# A nanobody against a DnaB-like N-terminal domain

The target is a DNA helicase DnaB-like N-terminal domain-containing protein from Mycoplasmatota, and the sequence used may be just one domain of it. The binding site is mostly helical, combining hydrophobic residues such as V15, I18 and V29 with acidic ones such as E10, E25 and D37. Loops contribute further residues, including L33 and F39.

Target sequence: MAKVLPYHREAEQSVLGIIFLDPKEIVSVIDQLNQEDFFEQGHGLIFSAMKDLFQENLKIDYASVAARLEQTQNLERAGGKKYLFQLA

Starting nanobody: QVQLQESGGGLVQAGGSLRLSCKASGITGDPRYLTWYRQAPGKERELVALIIGGRAILTVDSVKGRFTISRDNVQNTVYLEMNNLKPEDTAVYYCNAFFEVDLRDYWGQGTQVTVSS

Computed backbone of the complex, before any changes:
């Protein structure tokens, strides 16, 4: 039975939410954070998708992140569309 | 048993400065995360600043340039230096440490910061 530990998820959710709210914020963390810095693998995958979009000069929002995760076959591992929408 | 104790809160005039401290005791390893959160009356608790492992430092946009998180590994203390304080910074500030080895979050009891206009 899986347990959810809300506090370590809260910090990771906050970081991702900040980037969704203001995508320019990824500039301040892109060199300091890596996928492996996220304890939850799904959060790491979301961040990696955001980083890829940024490096490709593409818009970062719910739709583009969802599409990138789908393209890399990671959407379900990242928590699915519903969870991704809740973070955004 | 890990215990966290915040200190350094209080009443300060707008434009002033405070330094919050979070002293950790009972630790036997390095935390995965060290975080400052705050919660203002009637609002959700929000992340203010974060140290991941021993490196990455993140501060949220609303306090960027005004707040600085730091760590003293010798004294096992995390600091939040708060400059150019504004009334909207009024909140209870909490420190948090997450340890990967036991999958536990540890929280302090919080320290009140009140910024008067």
């Amino acid at each position: 039975m899986a347990k959810v530990l809300p506090y370590h998820r809260e910090a990771e959710q906050s970081v991702l939410g900040i980037i969704f709210l203001d995508p320019k914020e990824i500039v301040s963390v892109i060199d300091q954070l890596n996928q492996e810095d996220f304890f939850e693998q799904g959060h790491g995958l979301i961040f990696s998708a955001m980083k890829d979009l940024f490096q490709e000069n593409l818009k970062i929002d719910y739709a583009s992140v969802a599409a990138r995760l789908e393209q890399t076959q990671n959407l379900e591992r990242a928590g699915g569309k519903k969870y991704l929408f809740q973070l955004a | 048993q890990v215990q966290l104790q915040e200190s350094g809160g209080g009443l300060v005039q707008a434009g002033g400065s405070l330094r919050l401290s979070c002293k950790a005791s009972g630790i036997t390893g390095d935390p995965r995360y060290l975080t400052w959160y705050r919660q203002a009356p009637g609002k959700e608790r929000e992340l203010v600043a974060l140290i991941i492992g021993g490196r990455a430092i993140l501060t949220v946009d609303s306090v960027k340039g005004r707040f600085t998180i730091s760590r003293d590994n010798v004294q096992n203390t995390v600091y939040l230096e708060m400059n150019n304080l504004k009334p909207e910074d009024t909140a209870v500030y909490y420190c948090n440490a997450f340890f990967e080895v036991d999958l536990r979050d540890y929280w302090g009891q919080g320290t009140q910061v009140t910024v008067s206009s």

All structures and effects on binding described here are computed, and none is measured. Numbering runs sequentially along each chain and follows no antibody scheme. Every swap is in the binder, and each variant is built on and compared with the incumbent, the best design so far.

## CDR3 and its companion loop CDR2

What happens when F98I and R104E are made together in CDR3? The pair is predicted to be harmful, and the starting design stays. Binder F98 lies against target H8 and F39, whereas R104 has no stable partner. Losing the aromatic ring could loosen the packing, and reversing a charge could be awkward near an acidic target. The variant has no reliable pose, so these possibilities cannot be separated.

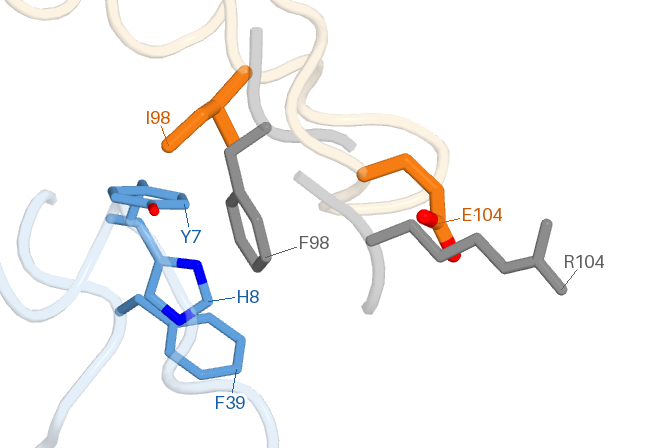
F98I and R104E are shown with target Y7, H8 and F39, with old side chains in gray, new ones in orange and target residues in blue. Dashes in these pictures mark polar contacts in a single prediction; the text follows the consensus of the predictions, so the two can differ.

How does F98L fare alongside A56V in CDR2? The modelled interaction gets weaker, and neither swap is kept. Binder A56 rests on target Q32, where a branched valine may be crowded, and leucine lacks the flat face that F98 offers to target H8 and F39. With the variant's placement uncertain, either swap could be responsible.

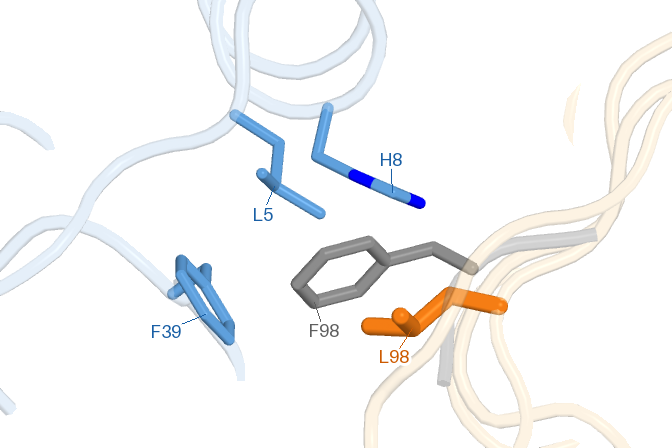
F98L is shown with target L5, H8 and F39.

Does I57L, in CDR2, make a difference? It is predicted to be harmless but no improvement, so the incumbent stands. The isoleucine only grazes target Q32, and the leucine has no lasting contact. Elsewhere, binder R45 gains packing on target Y7, while binder D105 loses its hydrogen bond to the backbone of target H8. Position 57 seems too peripheral for such a conservative swap to matter.

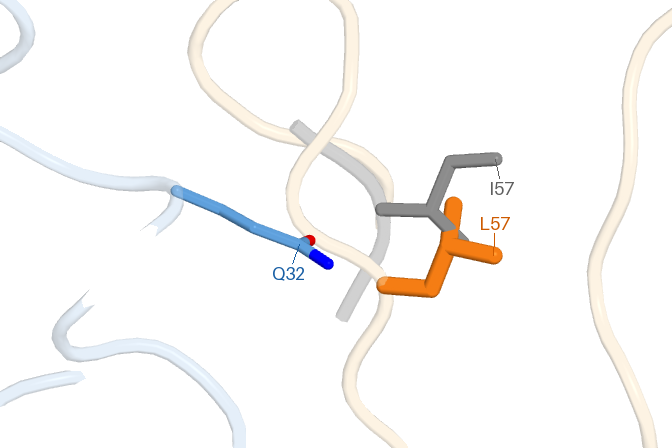
I57L is shown with target Q32.

What about I57N combined with F98I? This pair is predicted to be advantageous, and the variant becomes the incumbent. Binder N57 makes no lasting contact, while I98 packs against target Y7 and H8 instead of H8 and F39. CDR2 engages more broadly, with binder L50 meeting target A11, R55 meeting Q32 and L58 reaching I18. In exchange, binder E100 leaves target F39, and D105 loses its bond to the H8 backbone. The nanobody appears to settle a little differently. Since F98I also appears in the weaker variant with R104E, its effect may depend on its company, and the credit belongs to the pair.

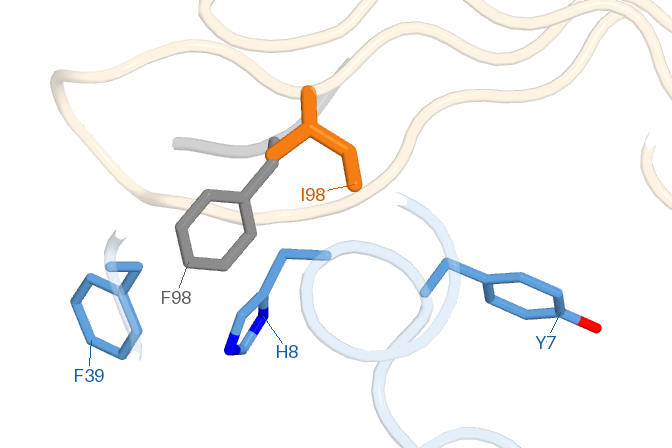
F98I is shown with target Y7, H8 and F39.

## Where CDR1 and CDR2 meet the target

Can the isomeric swap L58I be made in CDR2? It is predicted to be highly damaging and is dropped. Binder L58 nestles against target V15, I18 and V29, and with isoleucine no dependable pose emerges. The side chains are equally large and similarly hydrophobic, but isoleucine branches closer to the backbone. This suggests that the patch selects for shape.

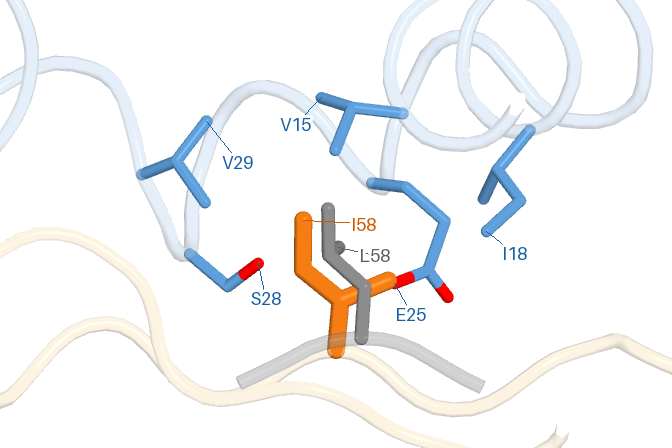
L58I is shown with target V15, I18, E25, S28 and V29.

What does Y33V do in CDR1? The modelled interaction gets much weaker, so the tyrosine stays. Binder Y33 lies against target H8, A11 and E12 and hydrogen bonds to E12. Valine has neither the reach nor the hydroxyl to do the same, which may be why the variant cannot be placed with confidence.

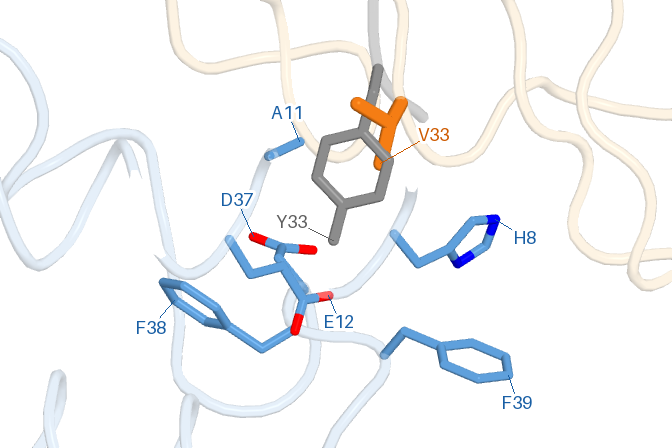
Y33V is shown with target H8, A11, E12, D37, F38 and F39.

How do the CDR2 swaps L50V and T59D work out together? They are predicted to be very harmful, and both are discarded. Binder L50 contacts target A11 and V15, and T59 brushes target I18. Valine shortens a hydrophobic contact, while aspartate puts a charge near a nonpolar residue. Either could be costly, but there is no trustworthy pose to show which.

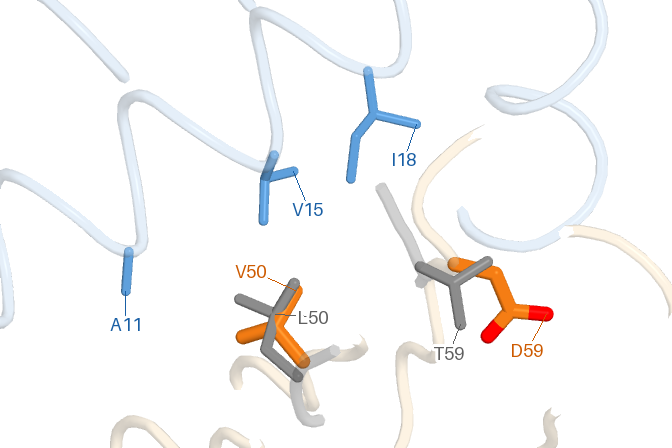
L50V and T59D are shown with target A11, V15 and I18.

What is the effect of R32Y in CDR1? This swap is predicted to be severely damaging, and the incumbent is unchanged. Binder R32 hydrogen bonds to the backbone of target D37, in an acidic stretch that includes E36. A long, flexible, positive side chain suits that setting, and a rigid, neutral ring probably cannot replace it. The variant's binding position is left unresolved.

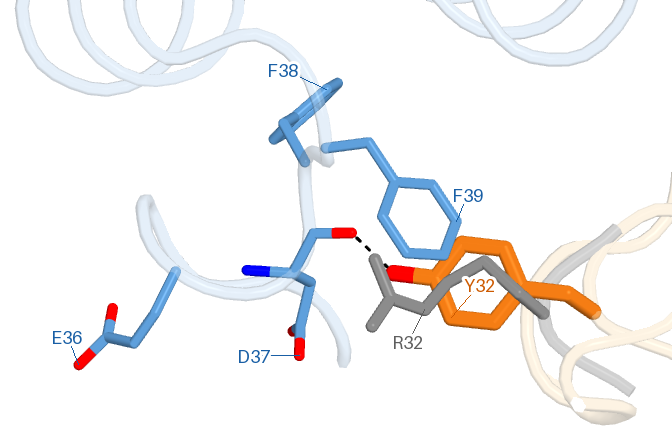
R32Y is shown with target E36, D37, F38 and F39.

What follows from pairing Y33F in CDR1 with I98L in CDR3? The modelled interaction becomes far weaker, and the pair is set aside. Phenylalanine keeps the ring of binder Y33 but lacks the hydroxyl that bonds to target E12. Leucine reshapes the side chain that sits against target Y7 and H8. With two swaps and no reliable pose, the result does not establish that the hydroxyl is essential.

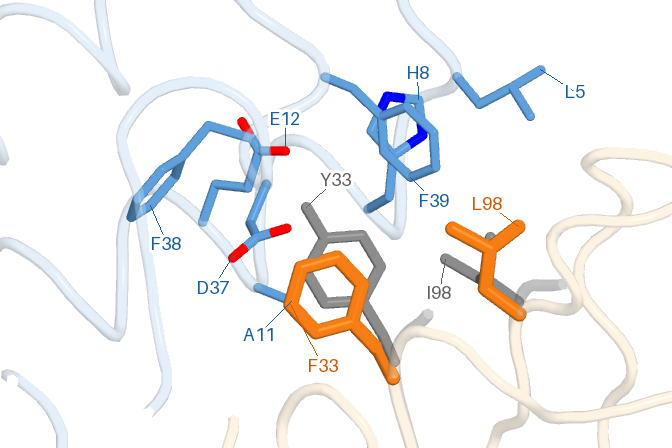
Y33F and I98L are shown with target L5, H8, A11, E12, D37, F38 and F39.

## The turns of CDR2 and CDR3

What does G53R do in CDR2? It is predicted to be very helpful, and this variant takes over as the incumbent. The glycine has no stable contact, whereas the arginine forms a salt bridge with target D37 and hydrogen bonds to the backbone of target Q32. Nearby, binder I52 gains packing on target V29 and Q32, and binder A56 on target S28. Arginine's reach and charge plausibly anchor this loop against the target. Binder Y33 loses its contacts with target H8 and E12, including the hydrogen bond, so that bond is evidently dispensable in this arrangement.

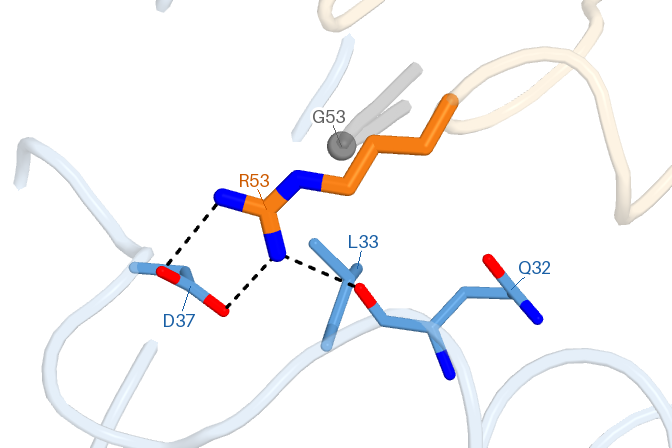
G53R is shown with target Q32, L33 and D37.

How does the design respond to E100D with V101E in CDR3? The modelled interaction gets stronger, and both swaps carry forward. Neither old side chain has a lasting contact, nor does the new E101. Binder D100 even sits near the like charge of target D37, so the direct contacts do not explain the gain. The benefit may be indirect, since binder R32 now packs on target L33, and binder R53 on target Q32.

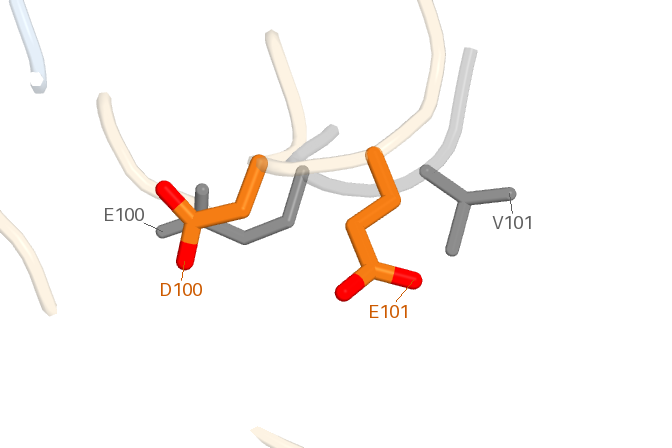
E100D and V101E are shown, with no target residue near enough to be drawn.

## The flanks of CDR2 and CDR3

What comes of L58Y in CDR2? It is predicted to be very harmful, and leucine is retained. Binder L58 now fits among target V15, I18, E25 and V29, and the tyrosine variant finds no convincing pose. A larger ring with a polar tip may not fit there. Together with L58I, this points to a site that is particular about side-chain shape.

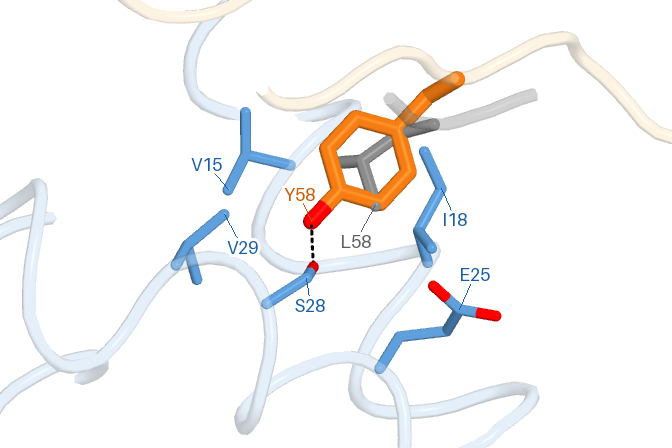
L58Y is shown with target V15, I18, E25, S28 and V29.

How do I52S in CDR2 and D102Y in CDR3 fare as a pair? The modelled interaction weakens sharply, leaving the incumbent in place. Binder I52 is packed against target V15, V29, Q32 and L33, while D102 only skims target H8. A small, polar serine would leave that largely hydrophobic surface poorly covered, making it the likelier cause. The pose is uncertain, however, and the tyrosine is not tested alone.

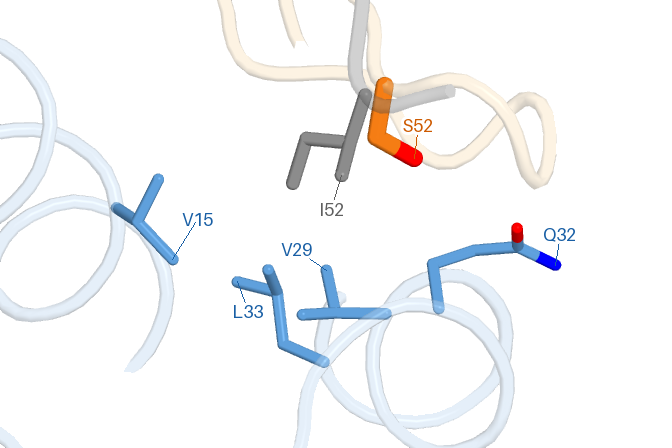
I52S is shown with target V15, V29, Q32 and L33, with the variant superimposed on the earlier design's pose.

What if I52F is combined with I98L? The combination is predicted to be highly damaging and is not adopted. Binder F52 keeps contact with target L33, but trades V15, V29 and Q32 for D37 and F38. Binder L98 holds target H8 and loses Y7. Binder R32 also loses its packing on target L33 and D37 and its salt bridge with D37, perhaps displaced by the ring. Binder Y33 regains its contacts with target H8 and E12, hydrogen bond included, which apparently does not compensate.

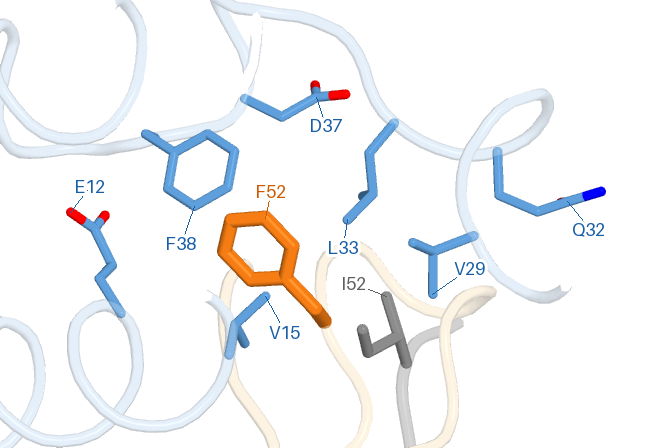
I52F is shown with target E12, V15, V29, Q32, L33, D37 and F38.

What does D105M do in CDR3? The modelled interaction gets much weaker, so aspartate remains. Binder D105 only brushes target L5 and Y7, whereas methionine packs on Y7, and binder D100 no longer sits near target D37. Both changes look favorable, but binder R32 loses its salt bridge with D37 and its packing on target L33. A local gain may thus shift the binder at the expense of a more valuable contact.

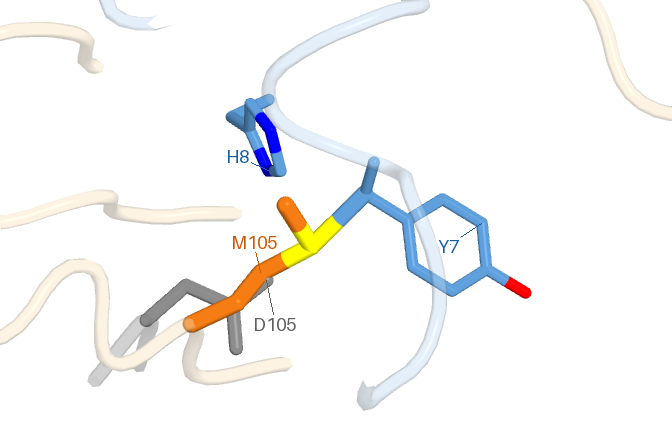
D105M is shown with target Y7 and H8.

What happens with L50A and L58V together in CDR2? They are predicted to be severely damaging, and neither is kept. The nanobody adopts a different pose. Binder V58 rests on target L21 and D22, away from the V15, I18, E25 and V29 patch that leucine occupies. Binder L50 lightly touches target A11, V15 and I18, and alanine grazes only I18. Shrinking both side chains may remove the bulk that holds the loop in position.

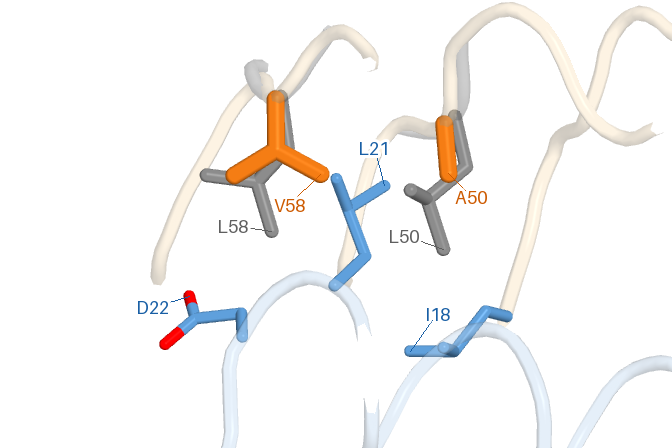
L58V and L50A are shown with target I18, L21 and D22, with the old binder superimposed on the new pose.

## The whole interface

The best design carries G53R, I57N, F98I, E100D and V101E. Its modelled interaction is much stronger than that of the starting nanobody, and its interface is predicted with confidence.

Final nanobody: QVQLQESGGGLVQAGGSLRLSCKASGITGDPRYLTWYRQAPGKERELVALIIRGRANLTVDSVKGRFTISRDNVQNTVYLEMNNLKPEDTAVYYCNAIFDEDLRDYWGQGTQVTVSS

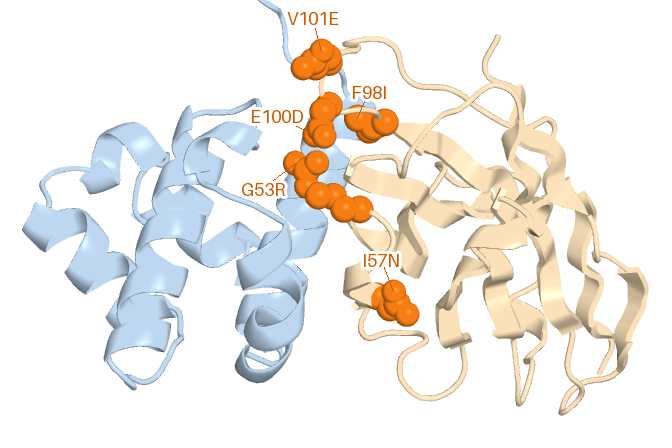
The final complex shows the target in pale blue and the binder in pale orange, with side chains that differ from the start as orange spheres.

## What this target wants from a binder

The predictions favor a closely fitted aliphatic core. Binder L58 covers target V15, I18, E25 and V29, and binder I52 covers V15, V29, Q32 and L33. Leucine is preferred at 58 over both isoleucine and tyrosine. Support for I52, and for the neighboring L50, comes only from paired swaps.

Beside that core, the predictions favor long, positive side chains. Binder R32 and R53 both form salt bridges with target D37 and hydrogen bond to the target's backbone, and G53R is the clearest single gain. Binder K64 pairs with target D22 and E25, although it is never varied.

Around target Y7 and H8, the model places nonpolar and aromatic packing from binder I98 and the framework residues Y37 and W107. Tyrosine is favored over valine at binder position 33, though its hydrogen bond to target E12 can be given up. Position 57 appears permissive.

The predictions argue against reshaping or shrinking the core, replacing the charge of binder R32 with a ring, or adding packing, as D105M does, at the cost of the R32 salt bridge to target D37.